Researcher: How does a nanobody grip a surface that mixes positive charges, small polar groups and exposed hydrophobic side chains, when every charge it buries needs a partner? That is the problem at this site on an RNase H type-1 domain-containing protein from Campylobacterales.

The target sequence is MNNLVQSKRSRRLIYVDASGVENNTIFQISLYDKDNNATSILKLDEVENSSEAEQYAIFYALLYIKKYNYVGCHILCDNQSAVNSKIVQILSKEYSIGVSWIPREANVIADKIAKLEPTVKESEWNILKLFVELIKNQCHNMNDVKAEQKTEIKALKETIEKQKATIDLRNTKISNQAKQINALRATKEKVK

The starting nanobody is QVQLVESGGGLAKPGGSLRLSCVATGTDVRKSIVGWYRQAPGKDRELVAEINSGGNTAYADSVKGRFTISRDDAKNAVYLQMSDLKSEDTAVYYCNILEFDDGKQSDGEDDYWGQGTRVTVSS

Modelled complex:
């Protein structure tokens, strides 16, 4: 029995942005959930630049998606550096949640609300920091496992190449032996 | 009114090539994530390839290295170059355009699908 909330789109669109406030001394992130027409504004602490803030906006969208068990989500962000970062790309693949860059003129609502009063409590920032720490640890562990697997795959490929070379040499030997046998058979027929 | 016209499907032999085209009217591919999905009989529709306006691409693992998605913003078109075709690639291929302008009001329709073009790979 399913009470699935179906999006009218192929994907649930979650727009994020970040903005500096108070003369860029504080950063805030925004989330706009288009399907629910819902917004969130979160004040960040100890974030030093807009690119880092945009990454946190993407991570907050991941937290939001997981908190509500939404499926078929796609996160949209107008910062190419944040979207293309390795941790974001790994998480996009790991959680099967699309993350794509969009031009700023297509991110108008998220951009406007990022400058407004926070709607989410400071305790949500603490949760986001813990979530990000967990994600970073998981991605580090996954990279270690992948590096070990790549090393093993490389070793196996080298073994396969050696085995192929051995098989080629043996096939050549078999072919030469067959020619040798045929020549001996032909000589035997002539001597009789 | 948004219309997507797909073409380029047909019959191919294993190892062959096809080029799928999708031309859009009534929407702007520059403000969209555009892509190709496919659906084999009895299976769910699956993403094959997509490309955003920034040029970033994503491919299903089963087609990486064999298929290439591209866009032509001047023609408002999306292409899928299919090479080294296999019988497993037999499916109906659908062009998809997902508009991402957050300020644009619609009746919940930001997703547009073509009618599908059939690709059959057999000897």
């Amino acid at each position: 029995m399913n009470n699935l909330v179906q999006s009218k789109r192929s994907r649930r669109l979650i727009y994020v942005d970040a903005s500096g406030v108070e003369n860029n001394t504080i950063f805030q992130i925004s989330l706009y959930d288009k399907d629910n027409n819902a917004t969130s504004i979160l004040k960040l602490d100890e974030v030093e630049n807009s690119s880092e803030a945009e990454q946190y906006a993407i991570f907050y969208a991941l937290l939001y998606i997981k908190k509500y068990n939404y499926v078929g989500c796609h996160i949209l962000c107008d910062n190419q550096s944040a979207v293309n970062s390795k941790i974001v790309q790994i998480l996009s693949k790991e959680y099967s949640i699309g993350v794509s860059w969009i031009p700023r003129e297509a991110n108008v609502i998220a951009d406007k609300i990022a400058k407004l009063e926070p709607t989410v409590k400071e305790s949500e920032w603490n949760i986001l920091k813990l979530f990000v720490e967990l994600i970073k640890n998981q991605c580090h562990n996954m990279n270690d496992v992948k590096a070990e697997q790549k090393t093993e795959i490389k070793a196996l490929k080298e073994t396969i190449e050696k085995q192929k070379a051995t098989i080629d040499l043996r096939n050549t030997k078999i072919s030469n032996q067959a020619k040798q046998i045929n020549a001996l058979r032909a000589t035997k027929e002539k001597v009789k | 009114q948004v219309q997507l016209v797909e073409s380029g499907g047909g019959l191919a032999k294993p190892g062959g090539s096809l080029r799928l085209s999708c031309v859009a009217t009534g929407t702007d591919v520059r403000k969209s994530i555009v892509g190709w999905y496919r659906q084999a009989p009895g299976k769910d529709r699956e993403l094959v390839a997509e490309i955003n306006s920034g040029g970033n691409t994503a491919y299903a693992d089963s087609v990486k290295g064999r298929f290439t998605i591209s866009r032509d913003d001047a023609k408002n078109a999306v292409y899928l170059q299919m090479s080294d075709l296999k019988s497993e690639d037999t499916a109906v291929y659908y062009c998809n355009i997902l508009e991402f302008d957050d300020g644009k009001q619609s009746d919940g329709e930001d997703d547009y699908w073509g009618q599908g073009t059939r690709v059959t790979v057999s000897s």

Modeller: Every structure and verdict here is computed, with no experiment behind it. Numbering runs sequentially along each chain, not by an antibody scheme. Each trial is compared with the parent, the best design so far.

Researcher: Take p.Gly108Tyr first, in CDR3, where the glycine grazes the target's Arg9.

Modeller: The variant is less likely to bind, by the model, and has no reliable placement. The loop may need glycine's flexibility or small size.

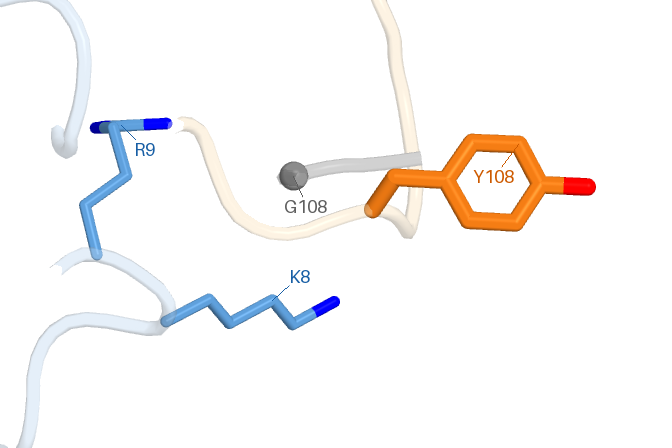
The p.Gly108Tyr variant on the parent's pose near target Lys8 and Arg9, with old side chains gray, new ones orange and target residues blue. Throughout, dashed lines are the polar contacts of just the one model drawn; the description keeps to bonds found in a majority of the models.

Researcher: What about p.Leu98Phe? This CDR3 leucine rests against target Arg11 and Leu13.

Modeller: Predicted binding becomes less likely. No dependable pose emerges, perhaps because a rigid ring cannot fit where leucine does.

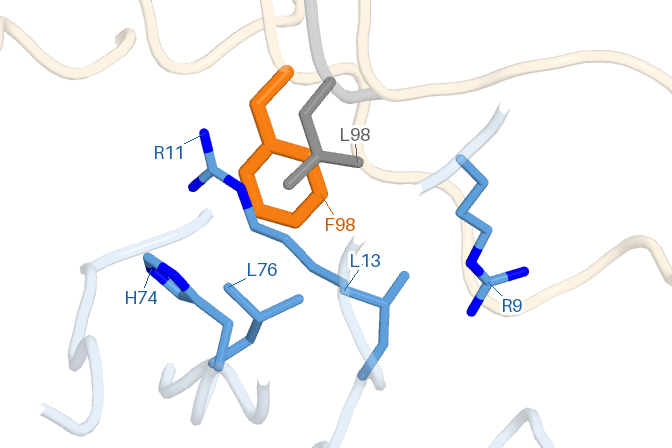
The p.Leu98Phe replacement with target Arg11, Leu13 and His74.

Researcher: Next come p.Ile33Thr and p.Asn52Tyr together. In CDR1, Ile33 lies against target His74 and Ser100; in CDR2, Asn52 just reaches that serine.

Modeller: The model finds the pair less likely to bind and cannot place it securely. Lost hydrophobic contact or tyrosine's bulk could be responsible.

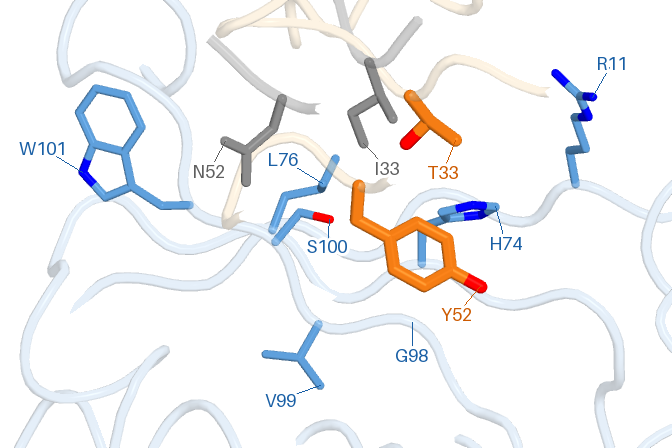
The p.Ile33Thr and p.Asn52Tyr replacements with target His74, Ser100 and Trp101.

Researcher: And p.Ser53Val, where the CDR2 serine brushes target Trp101?

Modeller: Binding is less likely, by the model, and the pose is uncertain. Valine branches close to the backbone, which may suit this loop poorly.

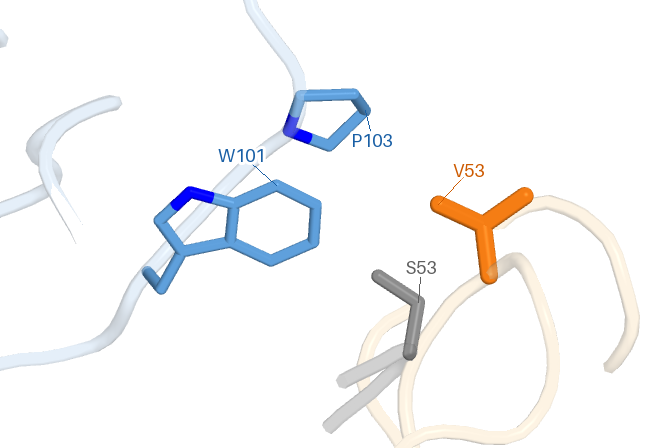
The p.Ser53Val replacement with target Trp101 and Pro103.

Researcher: Consider p.Gly54Asn with p.Asp110Trp. Gly54 in CDR2 has no lasting contact, while Asp110 in CDR3 forms salt bridges with target Arg9 and Lys34.

Modeller: The predicted likelihood of binding hardly moves, so the parent stays. In a shifted pose, Asn54 meets target Trp101, and Trp110 covers target Ser10, Leu13 and Lys34. The binder's Asp111 replaces its Glu50 as the salt-bridge partner of target Arg11. New packing seems to offset the lost charge pairs.

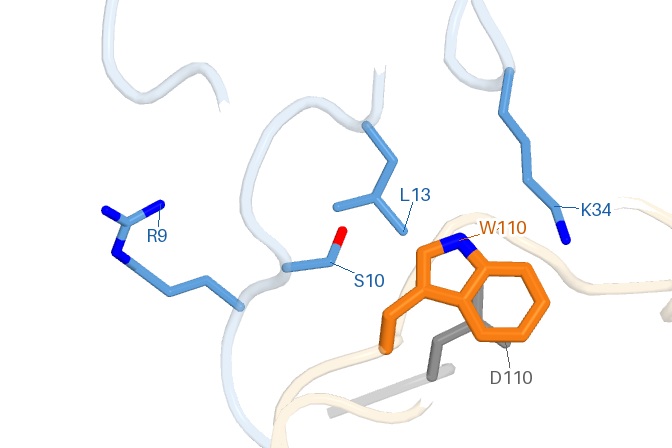
The p.Asp110Trp replacement with target Arg9, Ser10, Leu13 and Lys34.

Researcher: Now p.Gly103Phe and p.Asp111Glu, both in CDR3. Gly103 skims target Ile109; Asp111 touches target Arg9 and hydrogen-bonds to Ser10.

Modeller: This design is more likely to bind, by the model, and becomes the parent. Phe103 finds no steady partner, and Glu111 keeps a bond to target Ser10. The pose shifts: framework Tyr37 settles against target Ser10 and Arg11, and Glu50 bonds to target His74, while Asp110 loses its salt bridges. The repositioning may explain the gain, but neither replacement can be credited alone.

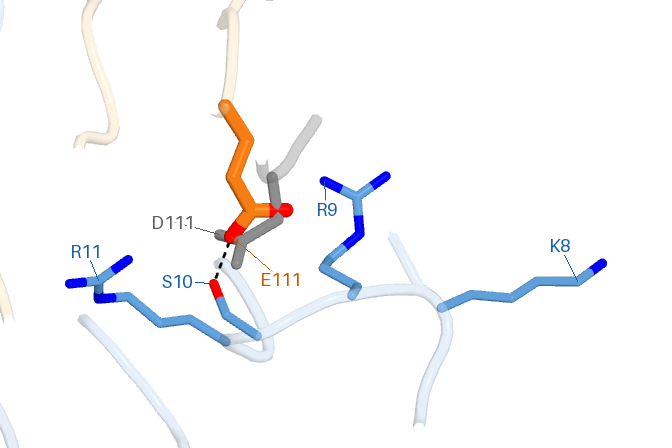
The p.Asp111Glu replacement with target Arg9, Ser10 and Arg11.

Researcher: How does p.Ser106Trp fare? That CDR3 serine lightly touches target Glu105, Ala106 and Val108.

Modeller: It is less likely to bind in the prediction. Tryptophan gains no stable contact, and the binder's Asp102 loses its contact with target Pro103, suggesting a disturbed loop.

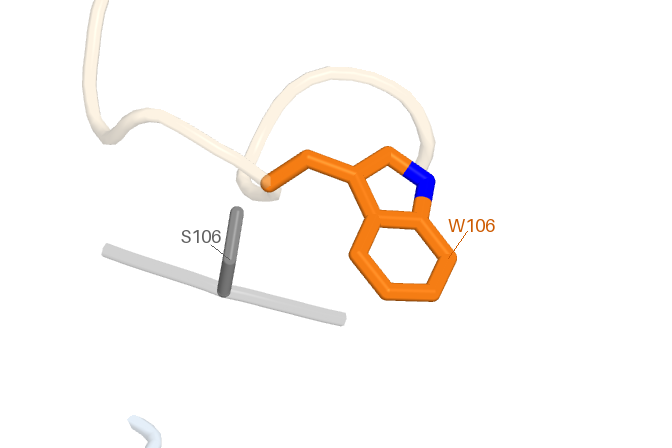
The p.Ser106Trp replacement with the parent laid onto the new pose, and no target residue near enough to draw.

Researcher: Then p.Glu50Tyr, in CDR2. The glutamate has a salt bridge to target Arg11 and a hydrogen bond to His74.

Modeller: The model makes this far less likely to bind, with no trustworthy pose. A neutral ring cannot balance arginine's charge, which is the probable cost.

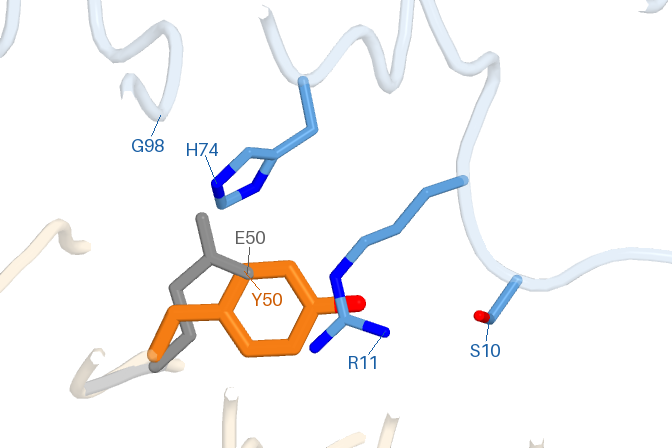
The p.Glu50Tyr variant on the parent's pose, with target Arg11 and His74.

Researcher: What of p.Phe100Asn plus p.Glu109Asp, in CDR3? Phe100 nestles among target Tyr15, Leu76, Ile102 and Ala106. Glu109 pairs with target Arg9 and Lys34, touches Leu13 and bonds to Tyr15.

Modeller: Predicted chances of binding fall sharply, and the placement is unresolved. Small, polar asparagine is a poor match for that hydrophobic patch, though the shorter acid may also contribute.

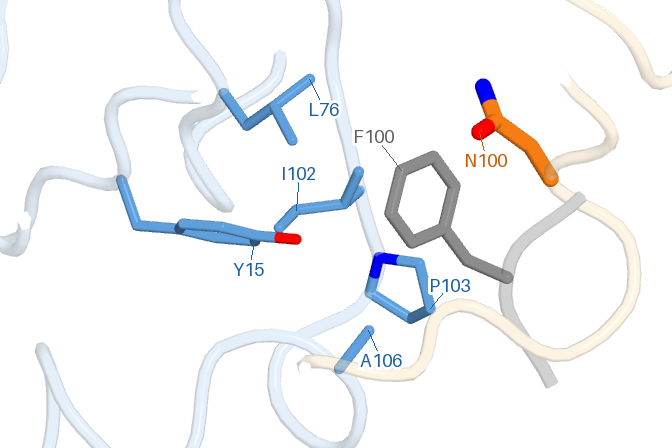
The p.Phe100Asn replacement with target Tyr15, Leu76, Ile102 and Ala106.

Researcher: Back to Ser53, at the edge of target Trp101, with p.Ser53Arg.

Modeller: It is about as likely to bind, by the model, and is not kept. Arginine lies along target Trp101 and Pro103. Unlike valine it is unbranched near the backbone, which may be why it is tolerated, but the added contact brings no evident benefit.

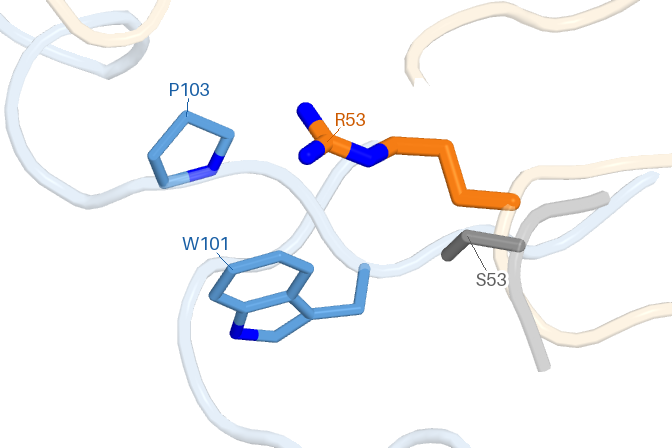
The p.Ser53Arg replacement with target Trp101 and Pro103.

Researcher: Next, p.Asn96Asp with p.Glu109Arg. Asn96 in CDR3 hydrogen-bonds to target Arg11, and Glu109 bridges target Arg9 and Lys34.

Modeller: Together they are much less likely to bind, by the model, and yield no credible pose. Arginine would face positive charges, so repulsion is plausible, although Asp96 is not tested alone.

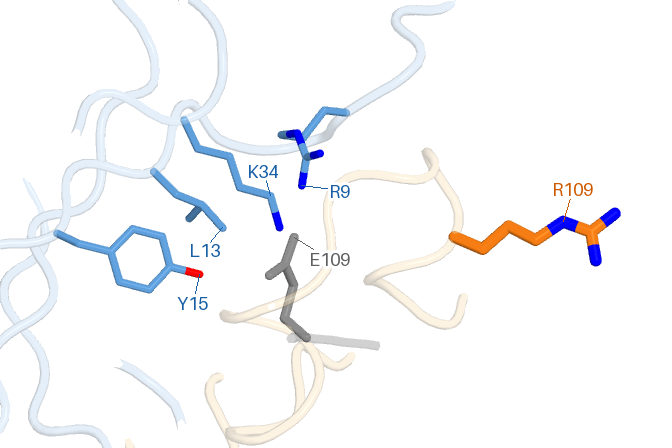
The p.Glu109Arg replacement on the parent's pose, with target Arg9, Tyr15 and Lys34.

Researcher: And p.Ile33Asp with p.Val34Pro, in CDR1? Ile33 sits against target His74 and Ser100, and Val34 grazes target Arg11.

Modeller: Binding becomes far less likely in the prediction, with no settled pose. Aspartate puts a charge into a packing role, and proline removes a backbone hydrogen-bond donor. Either could do the damage.

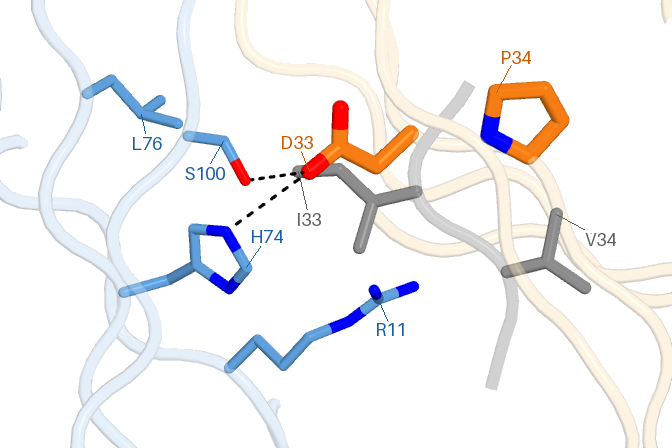
The p.Ile33Asp and p.Val34Pro replacements with target Arg11, His74 and Ser100.

Researcher: Consider p.Lys104Glu and p.Ser106Arg. Both CDR3 residues brush target Glu105, and the serine also skims target Ala106 and Val108.

Modeller: The model rates this less likely to bind and leaves its position in doubt. Glu104 might repel the target's glutamate, or bulk at 106 might again upset the loop.

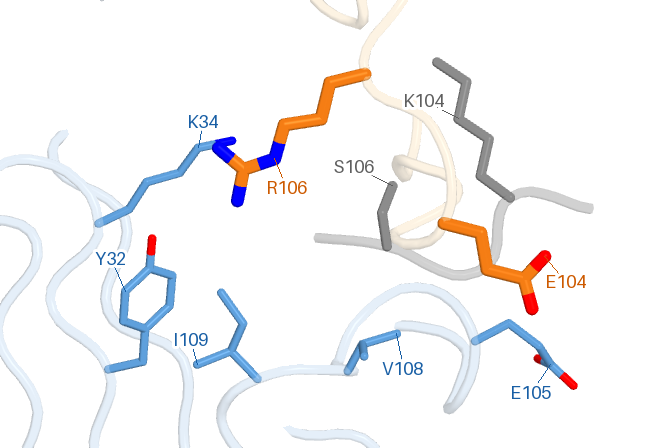
The p.Lys104Glu and p.Ser106Arg variant on the parent's pose, with target Lys34, Glu105 and Val108.

Researcher: What about p.Ala58Leu? This CDR2 alanine has no consistent target contact.

Modeller: It is far more likely to bind, by the model, and becomes the parent. Leucine reaches target Ser96 and Ile97. The binder's Asp61 and Lys64 lose hydrogen bonds to target Ser96, and Lys64 also lets go of the target's Lys93 backbone. Filling a gap with a hydrophobic side chain apparently outweighs those polar links.

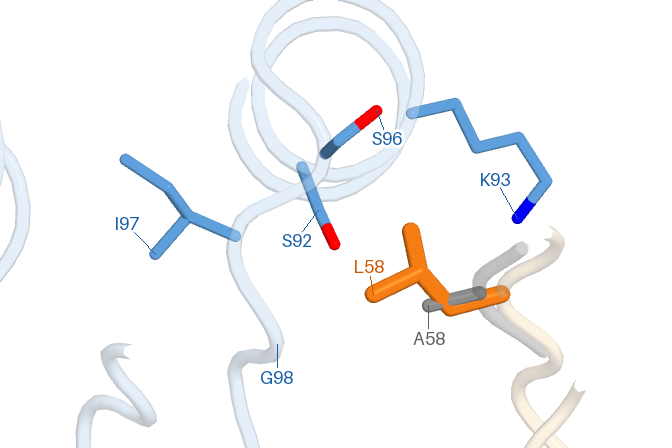
The p.Ala58Leu replacement with target Lys93, Ser96 and Ile97.

Researcher: Then p.Asp102Gly, where the CDR3 aspartate only just meets target Pro103 and Glu105.

Modeller: The modelled chance of binding is essentially unchanged, and the parent stays. Glycine makes no lasting contact, so the aspartate probably adds little.

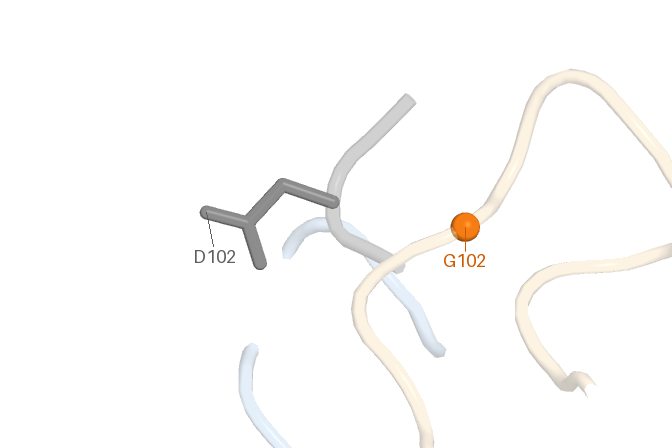
The p.Asp102Gly replacement with the parent laid onto the new pose, and no target residue within drawing range.

Researcher: Now p.Glu50Leu with p.Phe100Tyr. Glu50 holds target Arg11 and His74, while Phe100 contacts target Leu76, Ile102 and Ala106.

Modeller: This pair is far less likely to bind, by the model, and lacks a convincing pose. Leucine, like tyrosine earlier, removes the charge at 50. Burying a hydroxyl at 100 could add to the cost.

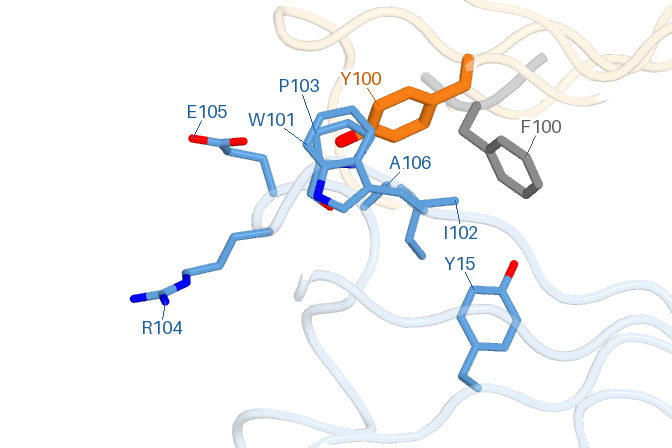
The p.Phe100Tyr replacement on the parent's pose, with target Tyr15, Ile102 and Ala106.

Researcher: How about p.Asn52Asp and p.Phe103Lys? Asn52 now bonds to target Ser100 and the backbone of Val99; Phe103 has no steady partner.

Modeller: The prediction makes binding more likely, and both are carried forward. Asp52 keeps its bond and packing with target Ser100 but loses the backbone bond, and Lys103 stays unengaged. The contacts do not explain the gain.

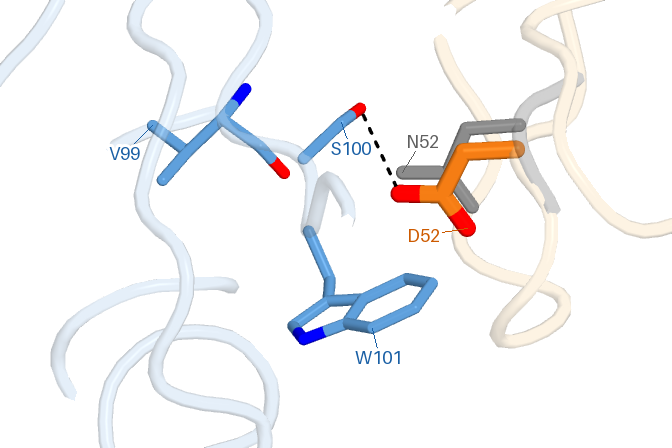
The p.Asn52Asp replacement with target Val99, Ser100 and Trp101.

Researcher: Take p.Asp102Gly with p.Glu109Asp. Here Asp102 rests on target Pro103, and Glu109 engages target Arg9, Leu13, Tyr15 and Lys34.

Modeller: The variant is about equally likely to bind, by the model, so the parent stands. The pose shifts, leaving Asp109 grazing target Gln6 and Gly102 near target Glu105, Ala106 and Val108. The binder's Gln105 gains contact with target Tyr15, while its Tyr37 loses packing with target Arg11. Glu109's salt bridges thus seem dispensable, which points toward Asn100 as the problem in the earlier pairing with Asp109.

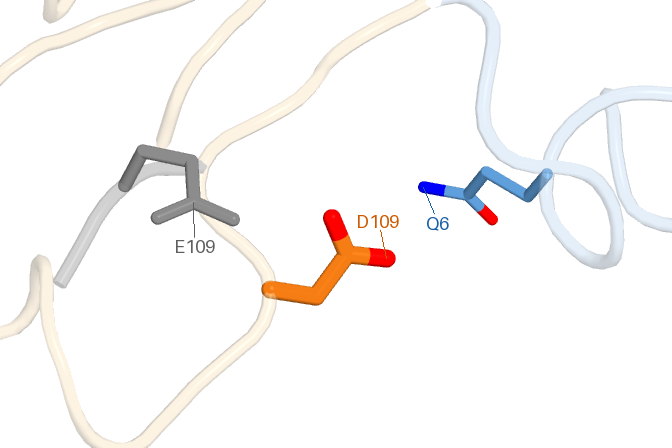
The p.Glu109Asp replacement with the parent laid onto the new pose, near target Gln6.

Researcher: Which design is best overall?

Modeller: The one carrying p.Asn52Asp, p.Ala58Leu, p.Gly103Lys and p.Asp111Glu. By the model it is far more likely to bind than the start, and its interface is confidently predicted.

Its sequence is QVQLVESGGGLAKPGGSLRLSCVATGTDVRKSIVGWYRQAPGKDRELVAEIDSGGNTLYADSVKGRFTISRDDAKNAVYLQMSDLKSEDTAVYYCNILEFDDKKQSDGEDEYWGQGTRVTVSS

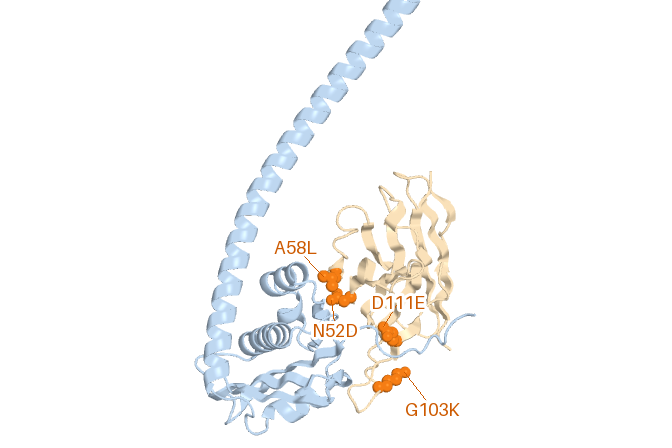
The whole final complex, with the target pale blue, the binder pale orange and side chains that differ from the start as orange spheres.

Researcher: What does this target want from a binder?

Modeller: The predictions favor an acidic, polar surround for target Arg11, supplied by the binder's Glu50, Glu111, Tyr37 and Asn96, with Leu98 alongside. They favor hydrophobic side chains nearby: Phe100 against target Tyr15, Leu76 and Ile102, Ile33 against target His74, and Leu58 by target Ser96, the clearest single gain. A short polar residue at binder position 52 suits target Ser100. An acid at 109 complements target Arg9 and Lys34, though those bridges can be traded away.

The predictions disfavor removing the charge at 50, bulky residues at 98, 106 or 108, and valine at 53. On the weaker evidence of paired replacements, they also argue against polar groups at 33 or 100 and a positive charge at 109.